# Nanobody substitutions against a Hydra von Willebrand factor A domain protein

The target was von Willebrand factor A domain-containing protein 3B-like, from Hydra vulgaris.

Target sequence: RKLFGIIEGRSICIILDINPDDKQALAYFIKCLISLLKQQLVYVEKFNFIRAASEIITWQPHCVTVTPESVSNAVSWIMDLDLDVKNKSSTVLECLFYAINDTS

Starting nanobody, numbered sequentially rather than by an antibody scheme: EVQLVESGGGVVQPGRSLRLSCAASGFPLFVYIMHWVRQAPGKGLEWIGWILLDGSKKYNPSLKSLVTISRDDSTNTLYLQMNSLRAEDTAIYYCARNNPGSPEPEIAYWGKGTLVTVSS

Co-folded model of the target and the binder:
Amino acid sequence: RKLFGIIEGRSICIILDINPDDKQALAYFIKCLISLLKQQLVYVEKFNFIRAASEIITWQPHCVTVTPESVSNAVSWIMDLDLDVKNKSSTVLECLFYAINDTS
Amino acid sequence: EVQLVESGGGVVQPGRSLRLSCAASGFPLFVYIMHWVRQAPGKGLEWIGWILLDGSKKYNPSLKSLVTISRDDSTNTLYLQMNSLRAEDTAIYYCARNNPGSPEPEIAYWGKGTLVTVSS
Repeated sequence: RKLFGIIEGRSICIILDINPDDKQALAYFIKCLISLLKQQLVYVEKFNFIRAASEIITWQPHCVTVTPESVSNAVSWIMDLDLDVKNKSSTVLECLFYAINDTS
Repeated sequence: EVQLVESGGGVVQPGRSLRLSCAASGFPLFVYIMHWVRQAPGKGLEWIGWILLDGSKKYNPSLKSLVTISRDDSTNTLYLQMNSLRAEDTAIYYCARNNPGSPEPEIAYWGKGTLVTVSS
């Protein structure tokens, strides 16, 4: 149930360390996340999502341009995540290194 | 399982309006980009438009004045309103769900289609 964000320049990479127990709670969380992303669009040009599982899982290999379409697809991707894959908090450091190298 | 079932097609006279429905099961419509696409006899696929998570819509410019896409989140149903129908609007109409793994729109799931025939 943890979210981390790395902002470097005009790119944001969001790291997901979440184990949602309820699909309705996940749907509500996604709606709130969309609202937050809309508030940040003024100064953010690119974004990505990375999941801290047994290994890193990225939505895209690199940050992509923020558009209504790409945000919609990223949210859908989060909704499609395999909840049986266990998160691993020690993988968060690998996610951070990946994100830093991508957003530089 | 993802299922998309269109309904509301049939024979309609020119100048009339028609509303198509697409009942979705296995996923909530409001978290995916949803498309309408049609295929006229002997022709290729023609994209009609889409609706995004926030309800914003985009239409094929050649059809923009004739169609409206909407959805009802409480019934998990996508709609296509078509007005002032012409013989050239005769086609099989499909609803479709986008592939969330792509940064650009890309259809991954298609409905079965519903036939609309515009004929005197």

All structures and binding effects described here were computed, and none was measured.

## M34V+G101R

Once M34V+G101R was made, the predicted interaction with the target stayed about as in the starting design. Binder position 34, in CDR1, had no steady target contact as methionine or valine. In CDR3, R101 kept the glycine's backbone hydrogen bond to target Q60, a bond that needs no particular side chain. Elsewhere, CDR3 gained contacts with target W59, N73 and S76, while binder V31 lost its backbone bond to S76. The starting sequence remained the working design.

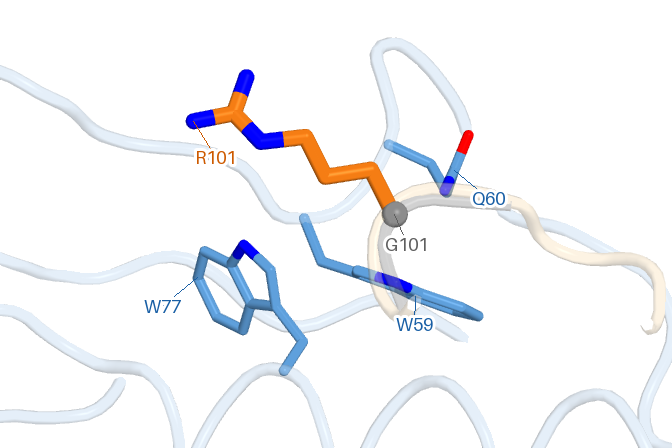
G101R near target W59, Q60 and W77, with the old side chain in gray, the new one in orange and target residues in blue. Only one of the repeated predictions is pictured each time, with dashes for its possible hydrogen bonds; the text counts only contacts that most of the models share.

## L52S

Predicted binding affinity following L52S turned out lower. In CDR2, L52 had packed against target P68, and the serine mutant could not be placed on the target reliably. A small polar side chain probably covered the nonpolar proline ring poorly. Leucine was retained.

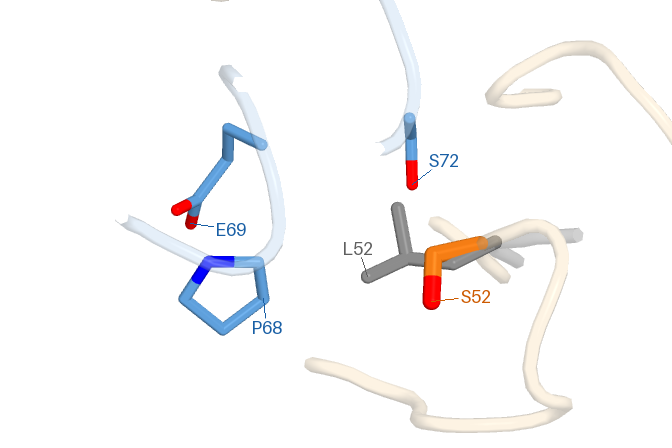
L52S beside target P68, E69 and S72.

## I33R

The binder with I33R was predicted to be a far weaker hit than the working design. I33, in CDR1, had rested against target E69 and S72. Arginine could in principle have paired with the glutamate, but no dependable complex emerged, suggesting that a long, charged side chain did not fit the isoleucine's space. The substitution was dropped.

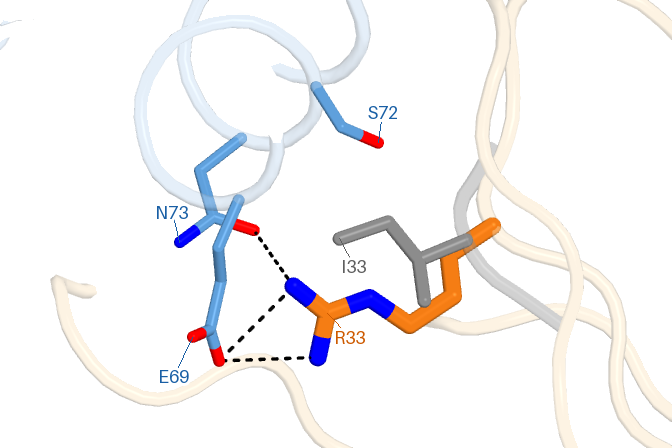
I33R beside target E69, S72 and N73.

## L53V

Once L53V was made, the modelled interaction was strengthened. In CDR2, L53 had packed against S72 and V75 on a target helix. Valine instead touched target I34 and S72 and added a backbone hydrogen bond to S72, perhaps because the loop could settle closer. Binder V31 also reached target V75, and binder P103 reached target W59. This mutant became the working design.

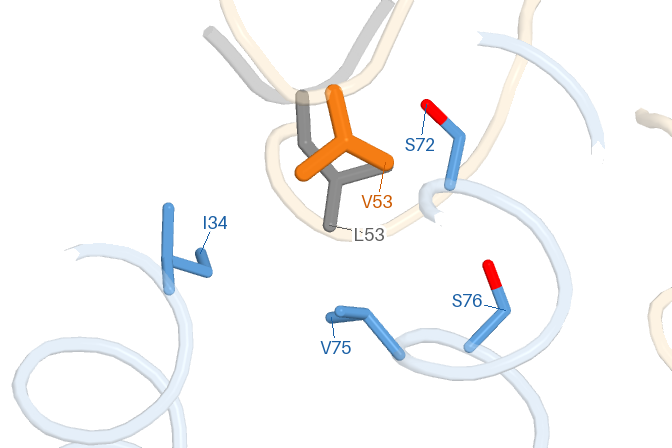
L53V among target I34, S72, V75 and S76.

## V31Y

Computed affinity following V31Y turned out higher. The CDR1 tyrosine kept valine's packing against target V75 and M79 and its backbone bond to S76, and extended to target A27 and Y28. The larger surface of the ring may have helped, although other contacts shifted too. Binder L52 met target E69 and binder R97 regained a salt bridge to target D80, while binder F30 lost target K31. V31Y was carried forward.

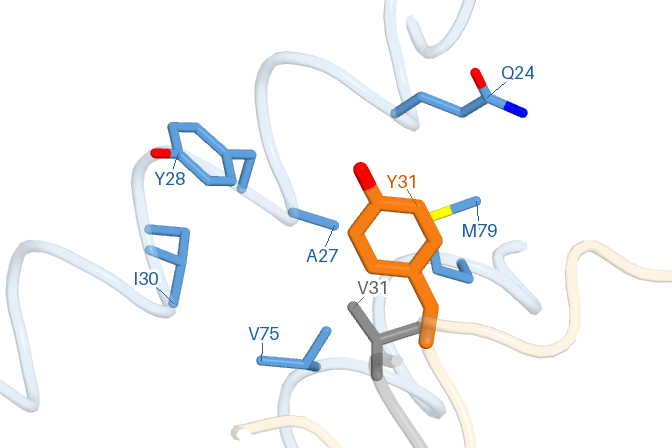
V31Y among target A27, Y28, V75 and M79.

## W50K+N99D

The binder with W50K+N99D was a far weaker predicted hit than the working design. W50, in CDR2, had lain against target E69, whereas N99, in CDR3, had only grazed target N73. The mutant had no trustworthy bound arrangement. A positive charge near E69 may have been a poor replacement for a broad aromatic face, but the new aspartate could also have been responsible. Neither substitution was kept.

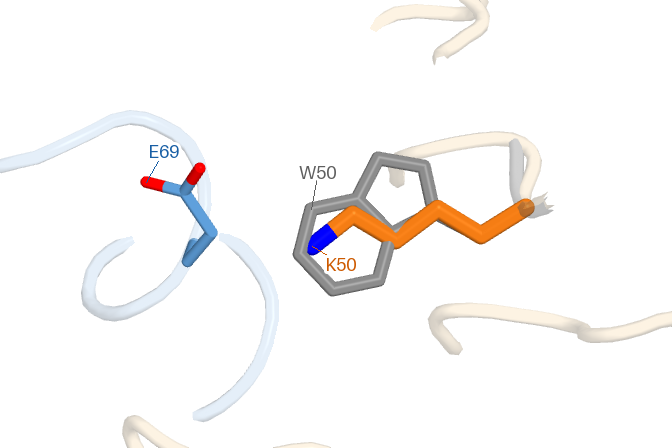
W50K beside target E69, with the mutant laid onto the earlier design's pose.

## N98S+P103H

Once N98S+P103H was made, the predicted interaction was severely undermined. In CDR3, N98 had hydrogen-bonded to target N73, and P103 had packed against target loop residues Q60 and V64. The mutant's position on the target was uncertain. Serine may have been too short for the bond, and histidine may have cost the loop its proline-imposed shape, but these effects were not separated. The pair was discarded.

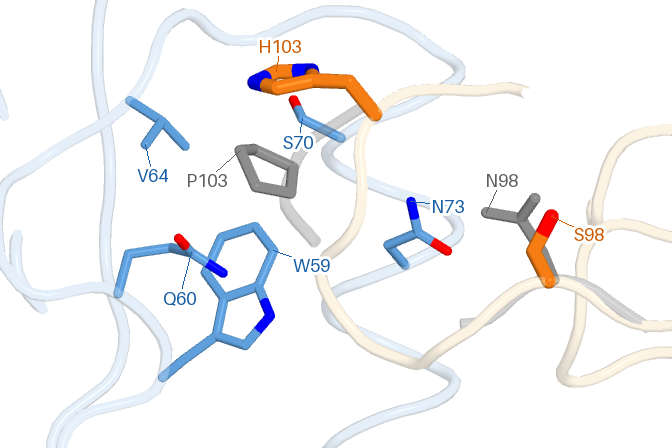
N98S+P103H laid onto the earlier design's pose, near target W59, Q60, V64 and N73.

## Y31A

Modelled affinity following Y31A turned out higher. Alanine gave up the ring's contacts with target A27, Y28 and V75, keeping the M79 packing and the backbone bond to S76. Its binder neighbour F30 gained contacts with target A27, I30 and K31.

Since tyrosine had improved on valine, and alanine on tyrosine, size alone did not explain this position. Plausibly, either aromatic residue could cover the patch around target A27, and F30 did so better when given room. Y31A joined L53V in the working design.

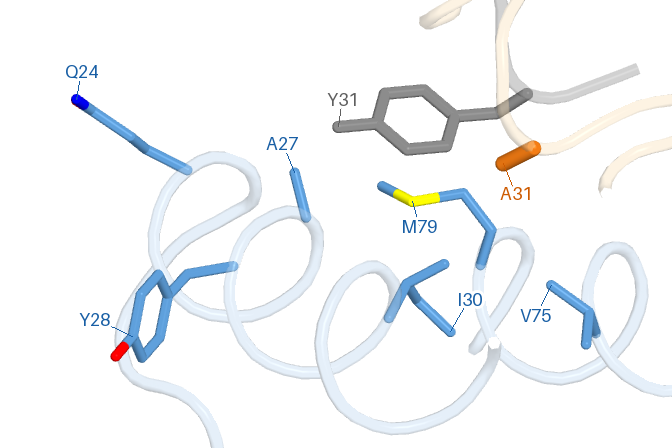
Y31A among target A27, Y28, I30, V75 and M79.

## L52I

The binder with L52I was predicted to be a hit comparable to the working design. Isoleucine lost leucine's contact with target E69 but still lay against P68. Taken with the serine result, this suggested that nonpolar bulk against the proline mattered more than its exact branching. L52 stayed.

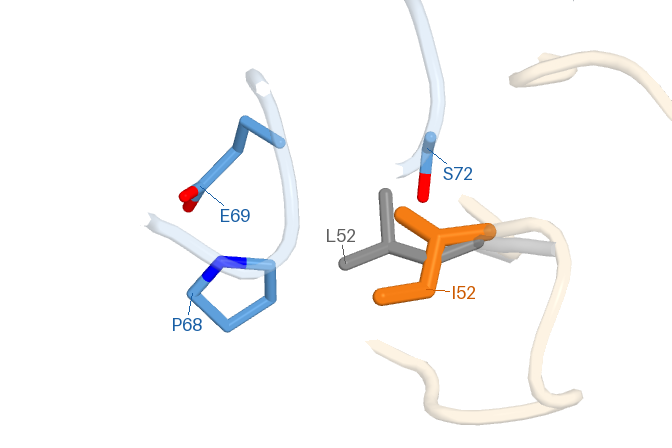
L52I beside target P68, E69 and S72.

## F30R+S102Q

Once F30R+S102Q was made, the computed interaction was greatly weakened. F30, in CDR1, had covered target A27, I30, K31 and I34, and S102, in CDR3, had made a backbone bond to target N73. No reliable complex was obtained. Arginine seemed ill suited to a largely nonpolar helix face bearing a lysine, though this mutant alone could not assign the loss to either substitution. Both were dropped.

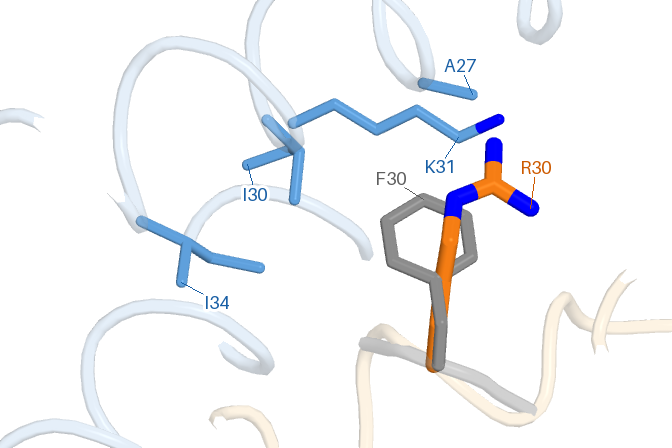
F30R laid onto the earlier design's pose, against target A27, I30, K31 and I34.

## I33K+P100V

Predicted affinity following I33K+P100V turned out far lower. Binder I33 had contacted target E69 and S72. P100, in CDR3, had nestled against target S76 and W77 while its backbone bonded to W59. The mutant found no convincing placement. The lysine echoed the earlier arginine at position 33, but losing the rigid proline could have been just as damaging. The working design was unchanged.

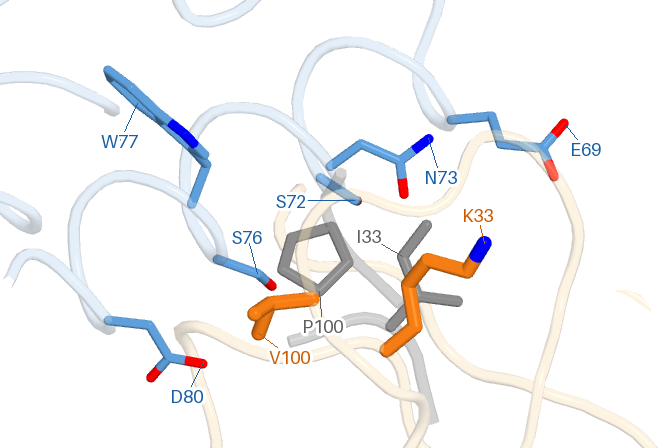
I33K+P100V near target E69, S72, S76 and W77.

## V53S

The binder with V53S was a comparable hit to the working design in the predictions. Serine lost valine's packing against target I34, kept the backbone bond to target S72 and added a side-chain hydrogen bond to that residue. The polar gain may have offset the nonpolar loss. Valine was retained.

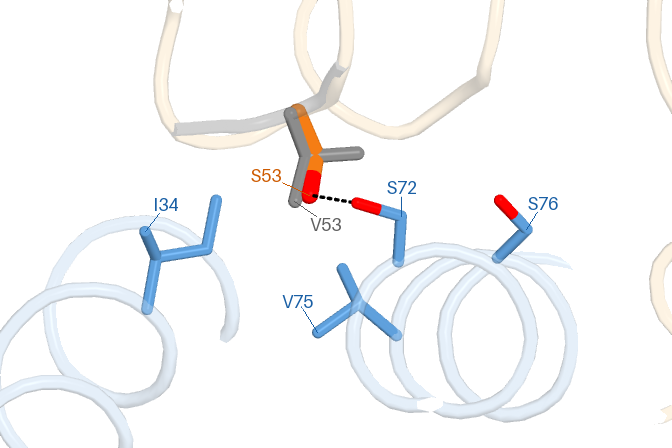
V53S among target I34, S72, V75 and S76.

## R97Y

Once R97Y was made, the modelled interaction was badly undermined. R97, at the base of CDR3, only brushed target D80 in the working design, so its contacts did not readily explain so large a loss, and the mutant gave no dependable structure to inspect. The two residues had formed a salt bridge in earlier designs, hinting that charge mattered, though tyrosine might also have disturbed the loop. Arginine stayed.

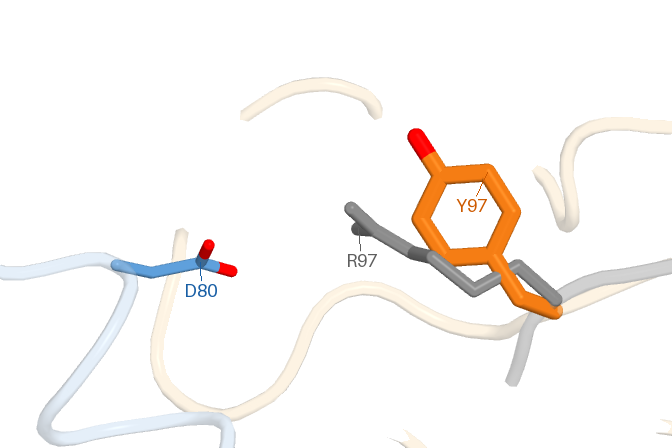
R97Y near target D80, with the mutant superimposed on the earlier design's pose.

## G101S+S102T

Computed affinity following G101S+S102T turned out higher. Both CDR3 positions kept their backbone hydrogen bonds, 101 to target Q60 and 102 to target N73, and binder P103 gained a backbone bond to N73. Neither new side chain added a contact. Replacing a flexible glycine and introducing a branched threonine may together have steadied the loop, but neither could be credited alone. Both entered the working design.

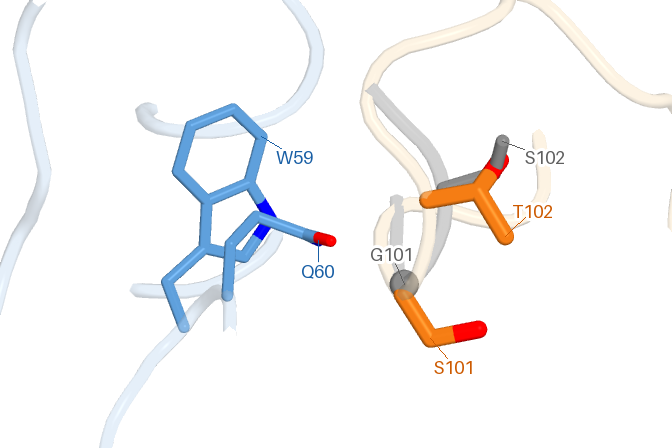
G101S+S102T beside target W59 and Q60.

## V53Y

The binder with V53Y was predicted to be about as good a hit as the working design. Tyrosine kept valine's contacts with target I34, S72 and V75 and added V71. Nearby, binder L52 met target S72 and binder D54 met target K38, yet the broader contact brought no clear benefit. Valine, serine and tyrosine all made the backbone bond to S72 that leucine had lacked, so that bond may have mattered more than size. V53 was kept.

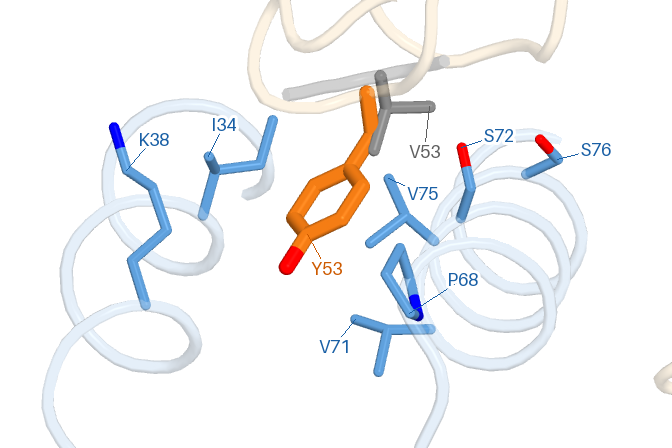
V53Y among target I34, K38, V71, S72 and V75.

## T102Q

Once T102Q was made, the predicted interaction was preserved. Glutamine made the same backbone bond to target N73 as threonine, consistent with a position that worked through its main chain. This tolerance pointed to F30R as the likelier cause of the F30R+S102Q loss, although the neighbouring residue 101 had since changed. T102 remained.

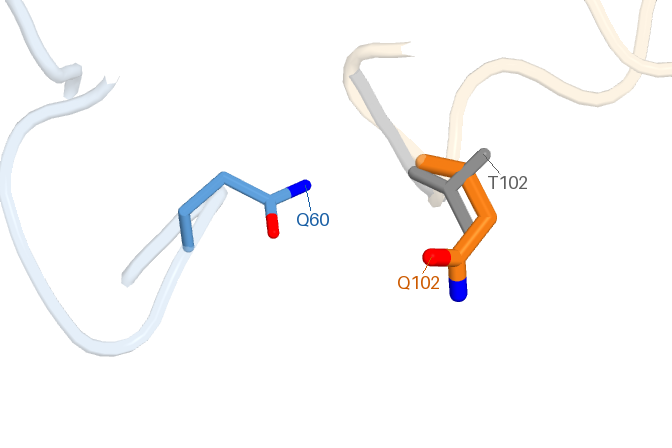
T102Q beside target Q60.

## P28T+F30W

Modelled affinity following P28T+F30W turned out lower. In CDR1, P28 had packed against target M79, whereas threonine touched target Q24. Tryptophan left the phenylalanine's site on target A27, I30, K31 and I34 and contacted Y28 instead, while binder V53 picked up target K31. The larger ring may not have fitted that site, but the loss of proline could also have shifted the loop. The pair was not adopted.

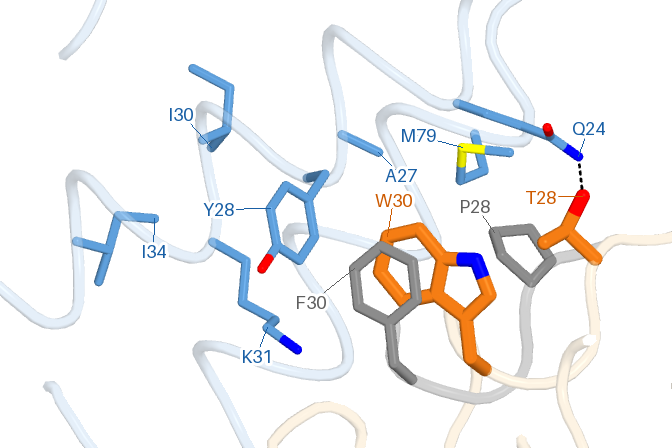
P28T+F30W near target Q24, A27, Y28, I30, K31, I34 and M79.

## E104S

The binder with E104S was a predicted hit on a par with the working design. Serine preserved this CDR3 position's backbone bond to target N73, although binder P100 lost its packing against that residue. The glutamate's charge therefore appeared to contribute little. E104 was left in place.

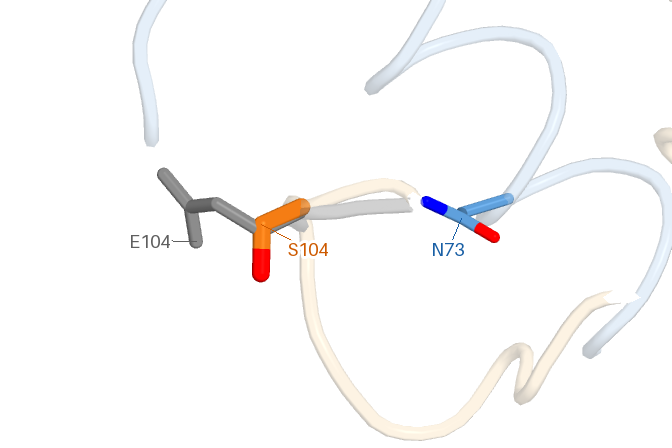
E104S beside target N73.

## V31A+L53V+G101S+S102T

The best design overall carried V31A+L53V+G101S+S102T, with position 31 having passed through tyrosine. It was predicted to bind far better than the starting nanobody, and its interface was modelled with confidence.

Final sequence: EVQLVESGGGVVQPGRSLRLSCAASGFPLFAYIMHWVRQAPGKGLEWIGWILVDGSKKYNPSLKSLVTISRDDSTNTLYLQMNSLRAEDTAIYYCARNNPSTPEPEIAYWGKGTLVTVSS

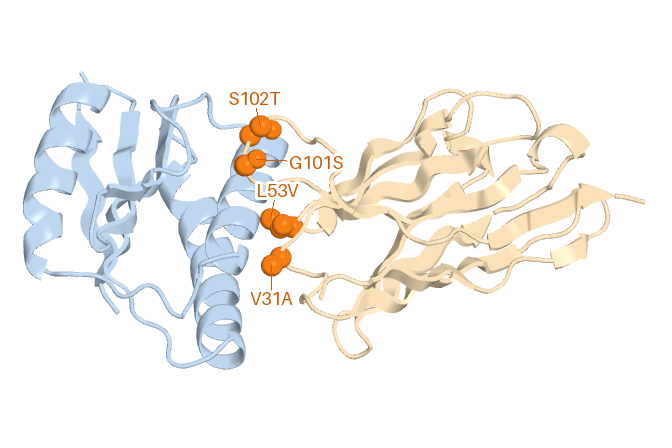
The whole final complex, with the target in pale blue, the binder in pale orange and the side chains that differ from the start as orange spheres.

In CDR1, the predictions favored phenylalanine at 30 against target A27, I30, K31 and I34, with alanine at 31 apparently leaving it room while bonding to target S76 through the backbone. Binder P28 lay against target M79, and I33 against target S72. Binder Y32 hydrogen-bonded to target D80, although it was never varied.

In CDR2, they favored keeping W50 against target E69 and a leucine or isoleucine at 52 against target P68. Position 53 accepted valine, serine or tyrosine, each with a backbone bond to target S72.

In CDR3, they favored R97 near target D80, N98 bonding to target N73 and S76, and prolines at 100 and 103 against the surface formed by target W59, Q60, V64 and W77. Binder positions 101, 102 and 104 bonded through the backbone and tolerated different side chains, with S101 plus T102 preferred over the starting pair.

The predictions argued most directly against arginine at 33, serine at 52 and tyrosine at 97. They also disfavored W50K+N99D, N98S+P103H, F30R+S102Q, I33K+P100V and P28T+F30W, each judged as a pair. Every mutant that put a positive charge at binder position 33 or 50 fared far worse despite the nearby target E69, so the modelled surface seemed to reward well-fitted nonpolar side chains and backbone hydrogen bonds more than added charge.